The target is a DUF4351 domain-containing protein from Poribacteria bacterium.

Target sequence: MQESPFFQHYIQEAKAEAKEQGLKEGIEQGIEQGERRGMIESIITLLGVQFKTDAVHALKPALESIDDMQDLKQVLLTVPQSDSLEAFMQSLNR

Starting minibinder sequence: EEEAAEAAELEEEIERLERETREVIHRAGNPEYATIFRNFSPYLRRLRRRPGGRRKAIRVLREFLRYLRRRLRQ

A model of the two together, with the target as the first chain:
């Protein structure tokens, strides 16, 4: 019924577009998860360097409980503004 | 009523984990861990008020306690 060359070109184009879109979405999800993971590690690394202690690794579970990426970005920006590890943690409670 | 019973069970587990964590920190004698845990409590209270927050608080406490126990053995 729809065996014309015109339909075959449309079907091939539609399949190519769906494949490209699915791959693009999968890459975007992987980038977002990797970015979140990297941001948490960056926060921990910066805290350790800034406050000269490896006790900051105990904070990883708390940071991992923050679901919102924008909240994590604000936490990262707070690190250089904190005068102590305690001050940093108090900023998380706000 | 069943939701209230579950919440009570989760609160009991949280209290148990907090008590155990205080004991581990006391044995370690490390002021940094004491400071970290002192500031953990307000964070966990905010978390517990959210939907599913008690279960998440339990996970956070378990991972924190697991980390502390590894440090004490070393």
């Amino acid at each position: 019924m729809q065996e014309s060359p015109f339909f075959q070109h449309y079907i091939q184009e539609a399949k190519a577009e769906a494949k490209e879109q699915g791959l693009k979405e999968g890459i975007e999800q992987g980038i977002e998860q990797g970015e979140r993971r990297g941001m948490i590690e960056s926060i921990i690394t910066l805290l350790g360097v800034q406050f000269k202690t490896d006790a900051v690794h105990a904070l990883k579970p708390a940071l991992e409980s923050i679901d919102d990426m924008q909240d994590l970005k604000q936490v990262l920006l707070t690190v250089p503004q904190s005068d102590s590890l305690e001050a940093f943690m108090q900023s998380l409670n706000r | 009523e069943e939701e209230a019973a579950e919440a009570a069970e989760l609160e009991e587990e949280i209290e148990r984990l907090e008590r155990e964590t205080r004991e581990v920190i006391h044995r370690a004698g490390n002021p940094e861990y004491a400071t970290i845990f002192r500031n953990f409590s307000p964070y966990l209270r905010r978390l517990r008020r959210r939907p599913g927050g008690r279960r998440k608080a339990i996970r956070v406490l378990r991972e924190f306690l697991r980390y502390l126990r590894r440090r004490l053995r070393q």

Every structure here is computed rather than measured, so each effect on binding is a prediction.

Our first mutant carries F64I, in the binder's third helix, and it scores below the starting design. The phenylalanine rests against the target's A58, whereas with isoleucine the complex cannot be modelled with confidence. A shorter, branched side chain may be unable to cover that small alanine as the ring does. The starting design remains the incumbent, our best so far.

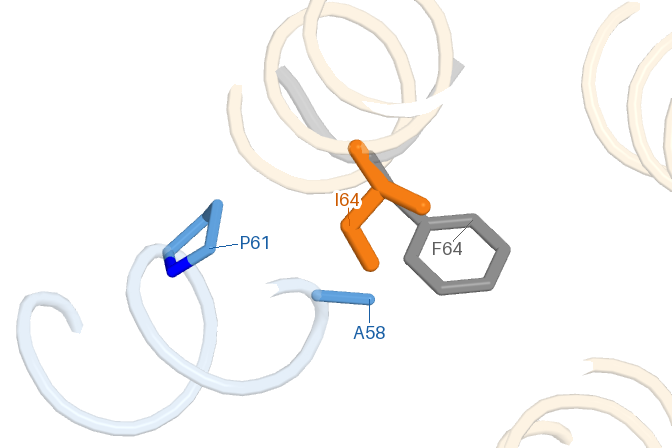
The F64I substitution is shown with the old side chain in gray, the new one in orange, and target residues A58 and P61 in blue. Dashes in these pictures mark polar contacts in a single prediction; a bond that most other predictions lack is treated as absent in the text.

One turn along the helix, Y67W is predicted to weaken binding. The binder's tyrosine lies against the target's H57 and A58 and hydrogen bonds to the backbone of D54. Tryptophan yields no reliable placement on the target, perhaps because its double ring is too bulky here.

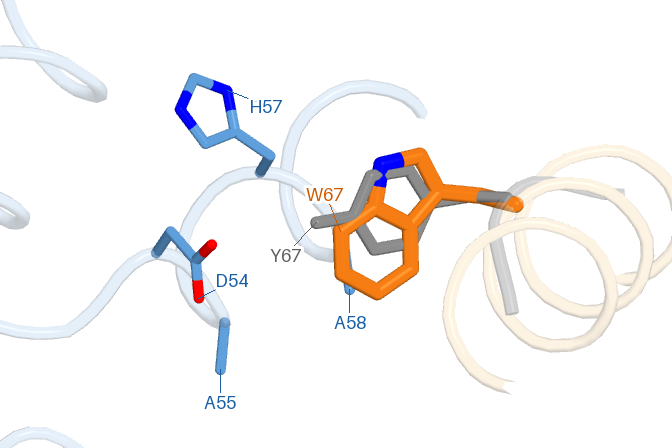
Y67W is shown with target residues D54, A55, H57 and A58.

At the same position, Y67I scores far above the incumbent. Isoleucine gives up the hydrogen bond and the contact with target H57, keeps A58, and reaches P61. Elsewhere, binder Y33 now meets target A58, and binder R71 picks up H57. A compact hydrocarbon seems to suit the nonpolar alanine and proline, and it may let its neighbors settle closer. We carry Y67I forward.

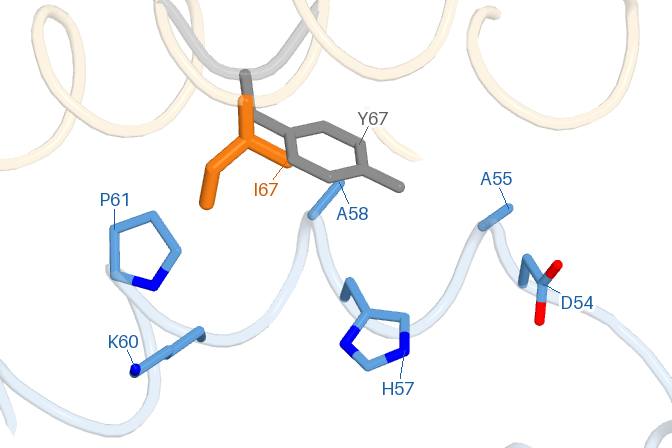
Y67I is shown among target residues including D54, H57, A58 and P61.

The substitution E13R, in the binder's first helix, scores below this new incumbent. Neither glutamate nor arginine makes a lasting contact with the target, so the contacts do not explain the loss.

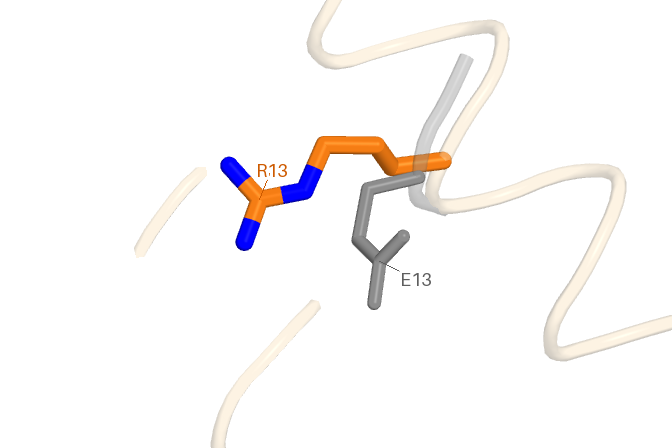
E13R is shown with no target residue near enough to draw.

In the binder's second helix, Y43P is predicted to weaken binding greatly. The tyrosine leans on target A62 and hydrogen bonds to that residue's backbone and to S65, while its own backbone bonds to target N93. With proline, no dependable complex emerges. Proline lacks the aromatic ring, the hydroxyl and the backbone amide hydrogen, so it probably costs these contacts and distorts the helix too.

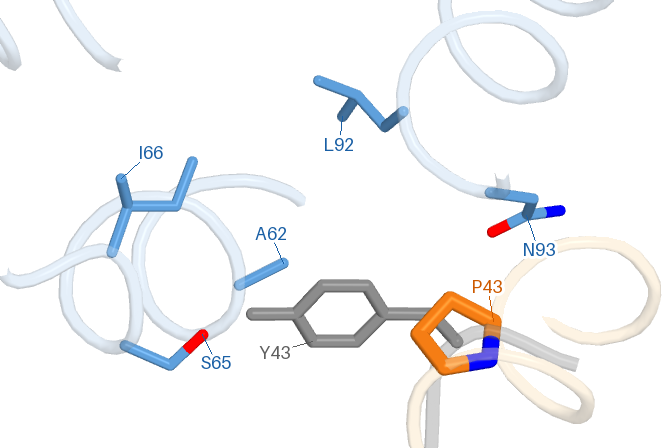
Y43P is shown with target residues A62, S65, I66, L92 and N93.

A mutant combining Y33M and L68I scores far below the incumbent. Binder Y33, in the second helix, covers target A55 and A58, while binder L68, in the third, only grazes A58. The mutant's position on the target is uncertain. Losing a flat ring over those alanines is a plausible cause, but we cannot separate the two substitutions.

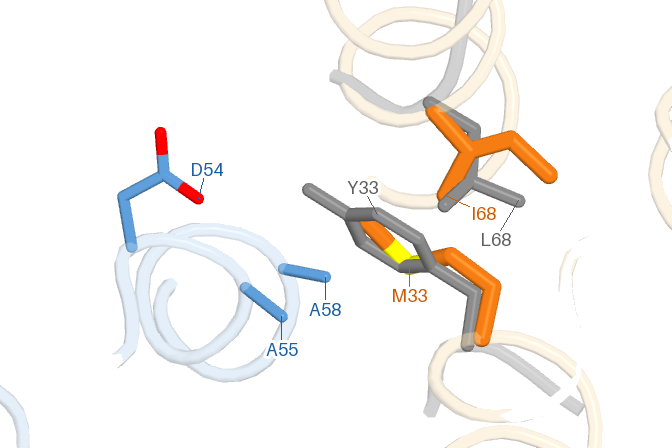
Y33M and L68I are shown with target residues D54, A55 and A58.

Back at binder position 43, Y43L is predicted to weaken binding. Leucine keeps the backbone hydrogen bond to target N93 and sits against L92 and N93, but the interactions with A62 and S65 disappear. Binder P42 gains a contact with N93, and binder R50 forms a salt bridge with target D67, without making up the difference. Since even a helix-friendly replacement falls short, the tyrosine's ring and hydroxyl probably matter in themselves.

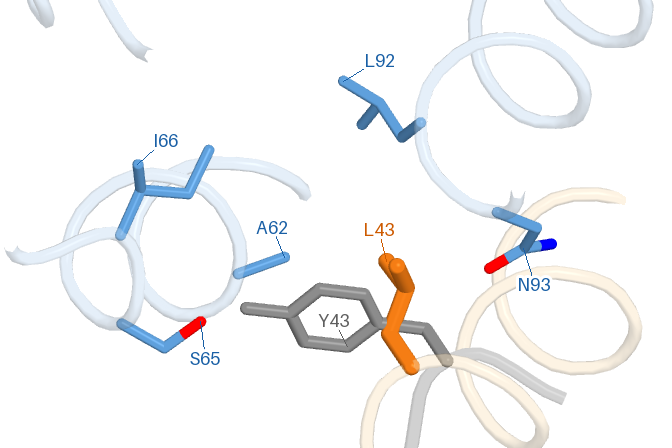
Y43L is shown beside target residues A62, S65, I66, L92 and N93.

With E63P, the design scores far below the incumbent. The binder's glutamate lies against target P61, and the proline mutant has no trustworthy binding arrangement. A proline in the middle of the third helix likely disturbs the backbone that also presents binder V60, F64 and I67.

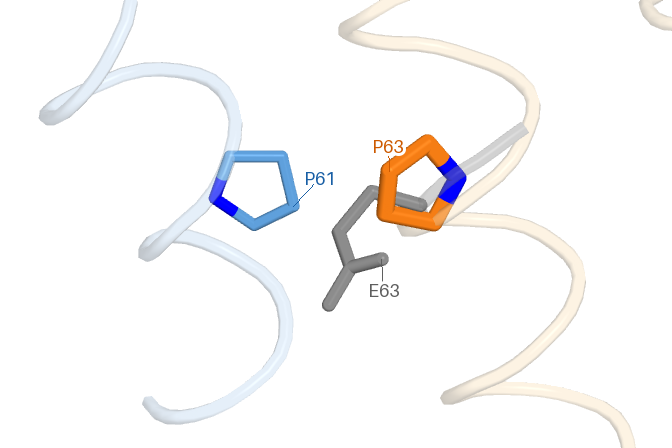
E63P is shown next to target residue P61.

Together, K56Q and F64M are predicted to weaken binding sharply. In the third helix, binder K56 touches target S65 and forms a salt bridge with target D67, while binder F64 covers A58. The mutant's contacts are too uncertain to read. Glutamine removes the positive charge and methionine removes the ring, and either loss could be responsible.

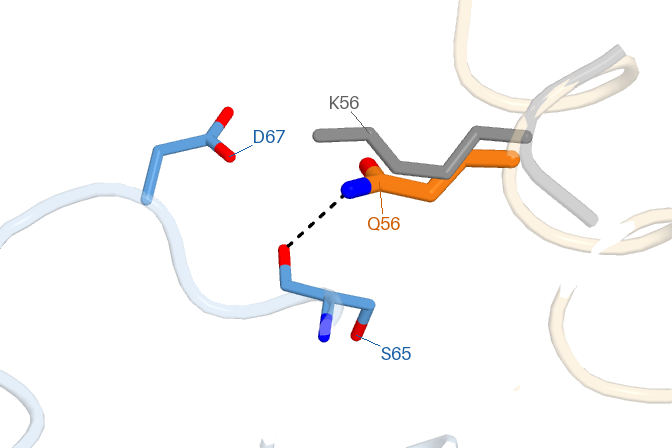
K56Q is shown with target residues S65 and D67.

The substitution I67E scores below the incumbent. The binder's isoleucine contacts target A58 and P61, whereas glutamate contacts H57 and A58. Binder I36 also trades target M89 for L59. Like the original tyrosine, glutamate misses P61, which supports the idea that a compact nonpolar side chain fits this patch best.

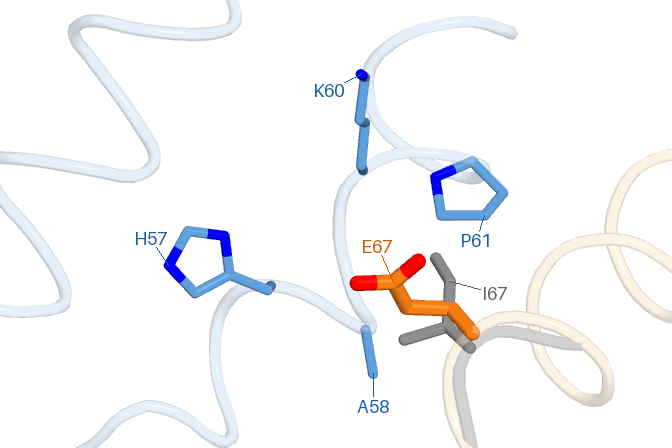
I67E is shown with target residues H57, A58, K60 and P61.

Pairing I36V with N39L, both in the binder's second helix, is predicted to weaken binding. Valine keeps target A55 and gains L59, but loses the isoleucine's contacts with L85 and M89. Leucine keeps the asparagine's contacts with target E86 and M89 and adds L85. Nonpolar contact is thus redistributed, with no clear sign of which substitution is costly. The incumbent still carries only Y67I.

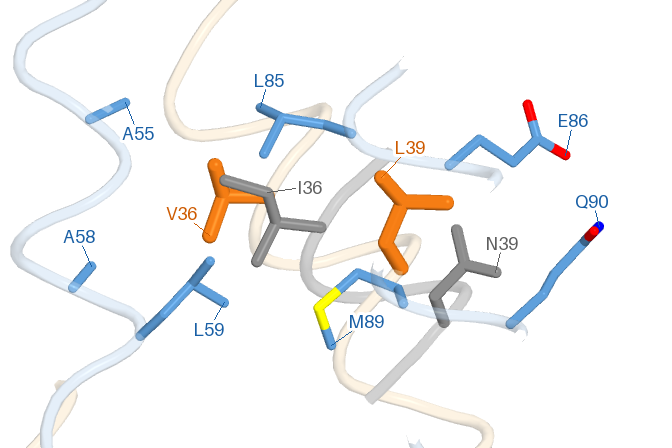
I36V and N39L are shown among target residues including A55, L59, L85, E86 and M89.

In the same helix, F40M scores above the incumbent. The phenylalanine rests on target A62, while methionine only brushes A62 and M89, and binder I36 gains a contact with target L59. The direct contacts hardly explain the gain, though a flexible side chain may let the surrounding helices fit together more comfortably. F40M joins Y67I in the incumbent.

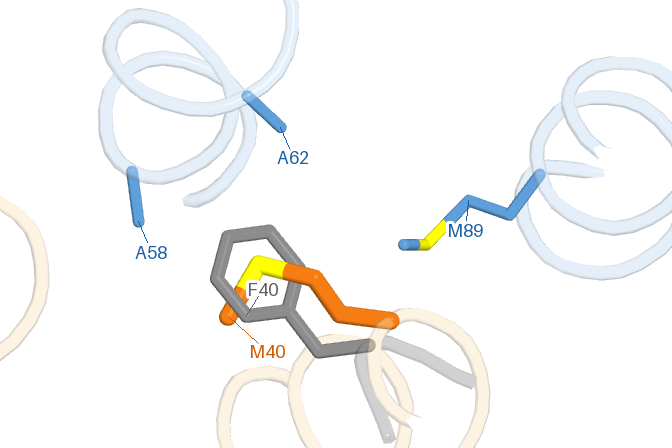
F40M is shown with target residues A58, A62 and M89.

Now T35E and N39L come together, and they are predicted to strengthen binding. Leucine again adds target L85 to the asparagine's contacts with E86 and M89. Binder M40 now reaches target L59, and binder Y43 reaches L92. At binder position 35, a threonine touching target E86 becomes a glutamate near that same acid, which should be repulsive. The wider nonpolar contact is therefore the easier explanation, but neither substitution is tested alone, and N39L also appeared in a losing pair. Both are carried forward.

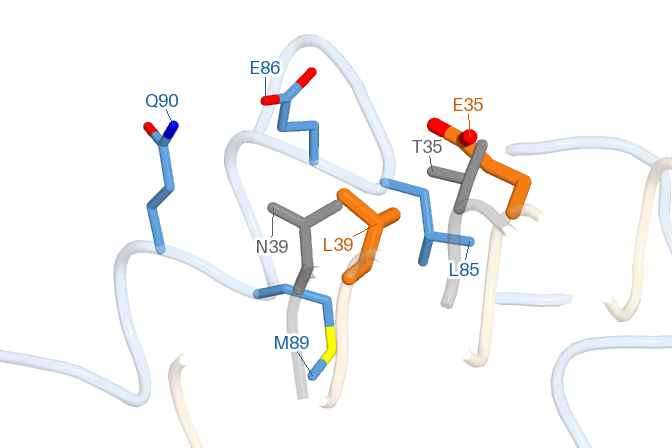
T35E and N39L are shown with target residues L85, E86, M89 and Q90.

The mutant with L10H and I36V scores about level with the incumbent. Binder position 10, in the first helix, has no persistent contact with the target before or after. At position 36, valine touches target A55 and L59 just as isoleucine now does. The incumbent stays.

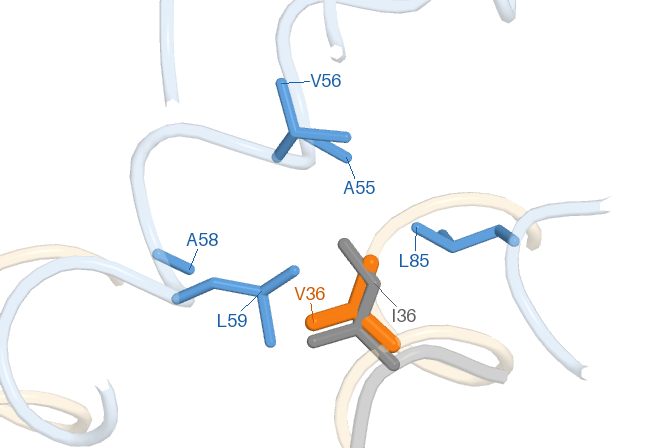
I36V is shown among target residues including A55, L59 and L85.

Combining K56E and E63L puts the design far below the incumbent in predicted binding. Binder K56 pairs with target D67 and binder E63 lies on P61, but the mutant cannot be placed reliably. Turning a salt bridge into a meeting of negative charges is a likely cause, although the leucine may contribute.

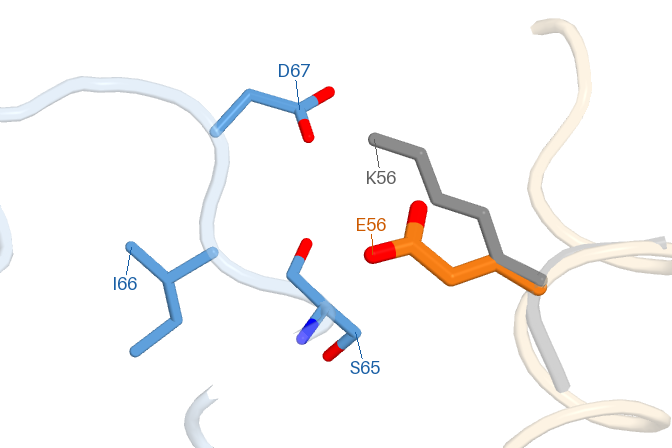
K56E is shown with target residues S65, I66 and D67, with the mutant laid onto the earlier design's pose.

On its own, I36V leaves predicted binding essentially unchanged. The contacts with target A55 and L59 persist, so isoleucine's extra carbon appears dispensable in this design. That need not hold for the earlier pairing with N39L, where the neighbors differed and isoleucine reached target L85 and M89. The incumbent keeps I36.

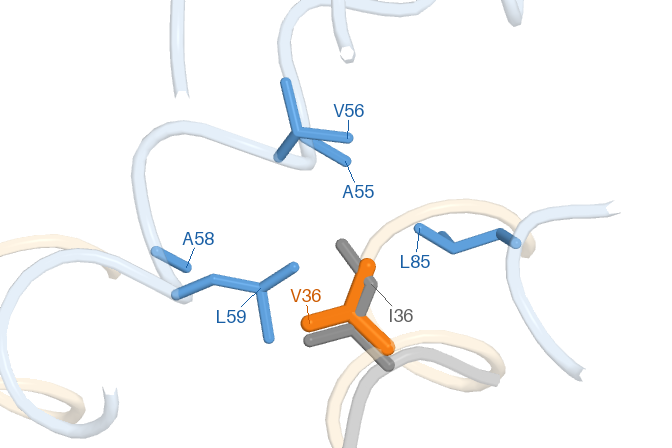
I36V is shown with target residues A55, V56, A58, L59 and L85.

A mutant with E63A and R71Q, both in the binder's third helix, scores about the same as the incumbent. Alanine still touches target P61, as glutamate did. Glutamine loses the arginine's salt bridge with target D54 and only skims H57. Neither charge seems essential, unless the two effects cancel, and neither substitution is kept.

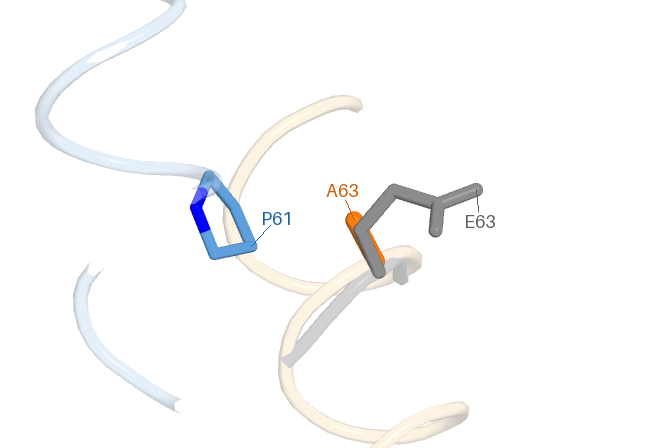
E63A is shown beside target residue P61.

The best design overall therefore carries T35E, N39L, F40M and Y67I. It scores far above the start, and its interface is modelled with confidence.

Final sequence: EEEAAEAAELEEEIERLERETREVIHRAGNPEYAEIFRLMSPYLRRLRRRPGGRRKAIRVLREFLRILRRRLRQ

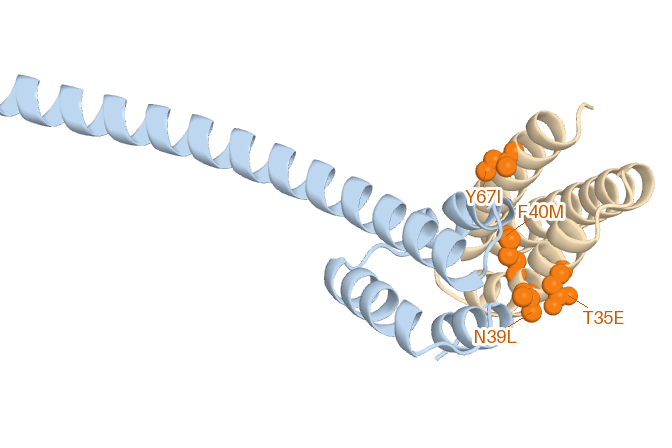
The whole final complex is shown with the target in pale blue, the binder in pale orange, and the side chains that differ from the start as orange spheres.

So what does this target want? The predictions favor two binder helices presenting a largely nonpolar face, supported by polar contacts. On the third helix, the clearest gain comes from a compact isoleucine at position 67, against target A58 and P61, where tyrosine, tryptophan and glutamate fare worse. The predictions also favor keeping binder F64 over A58 and, judging from paired substitutions only, a positive K56 opposite target D67.

On the second helix, they favor Y43, with its hydrogen bonds to target A62 and S65, and a flexible methionine at 40, near target L59. Position 36 accepts isoleucine or valine in the final design. Binder L39 against target L85 and M89, and binder Y33 over A55 and A58, both look useful, though neither is isolated.

The things to avoid are proline within these helices, loss of the rings at binder positions 43 and 64, and probably an acid facing target D67. Even a charge reversal away from the interface, such as E13R, can weaken predicted binding.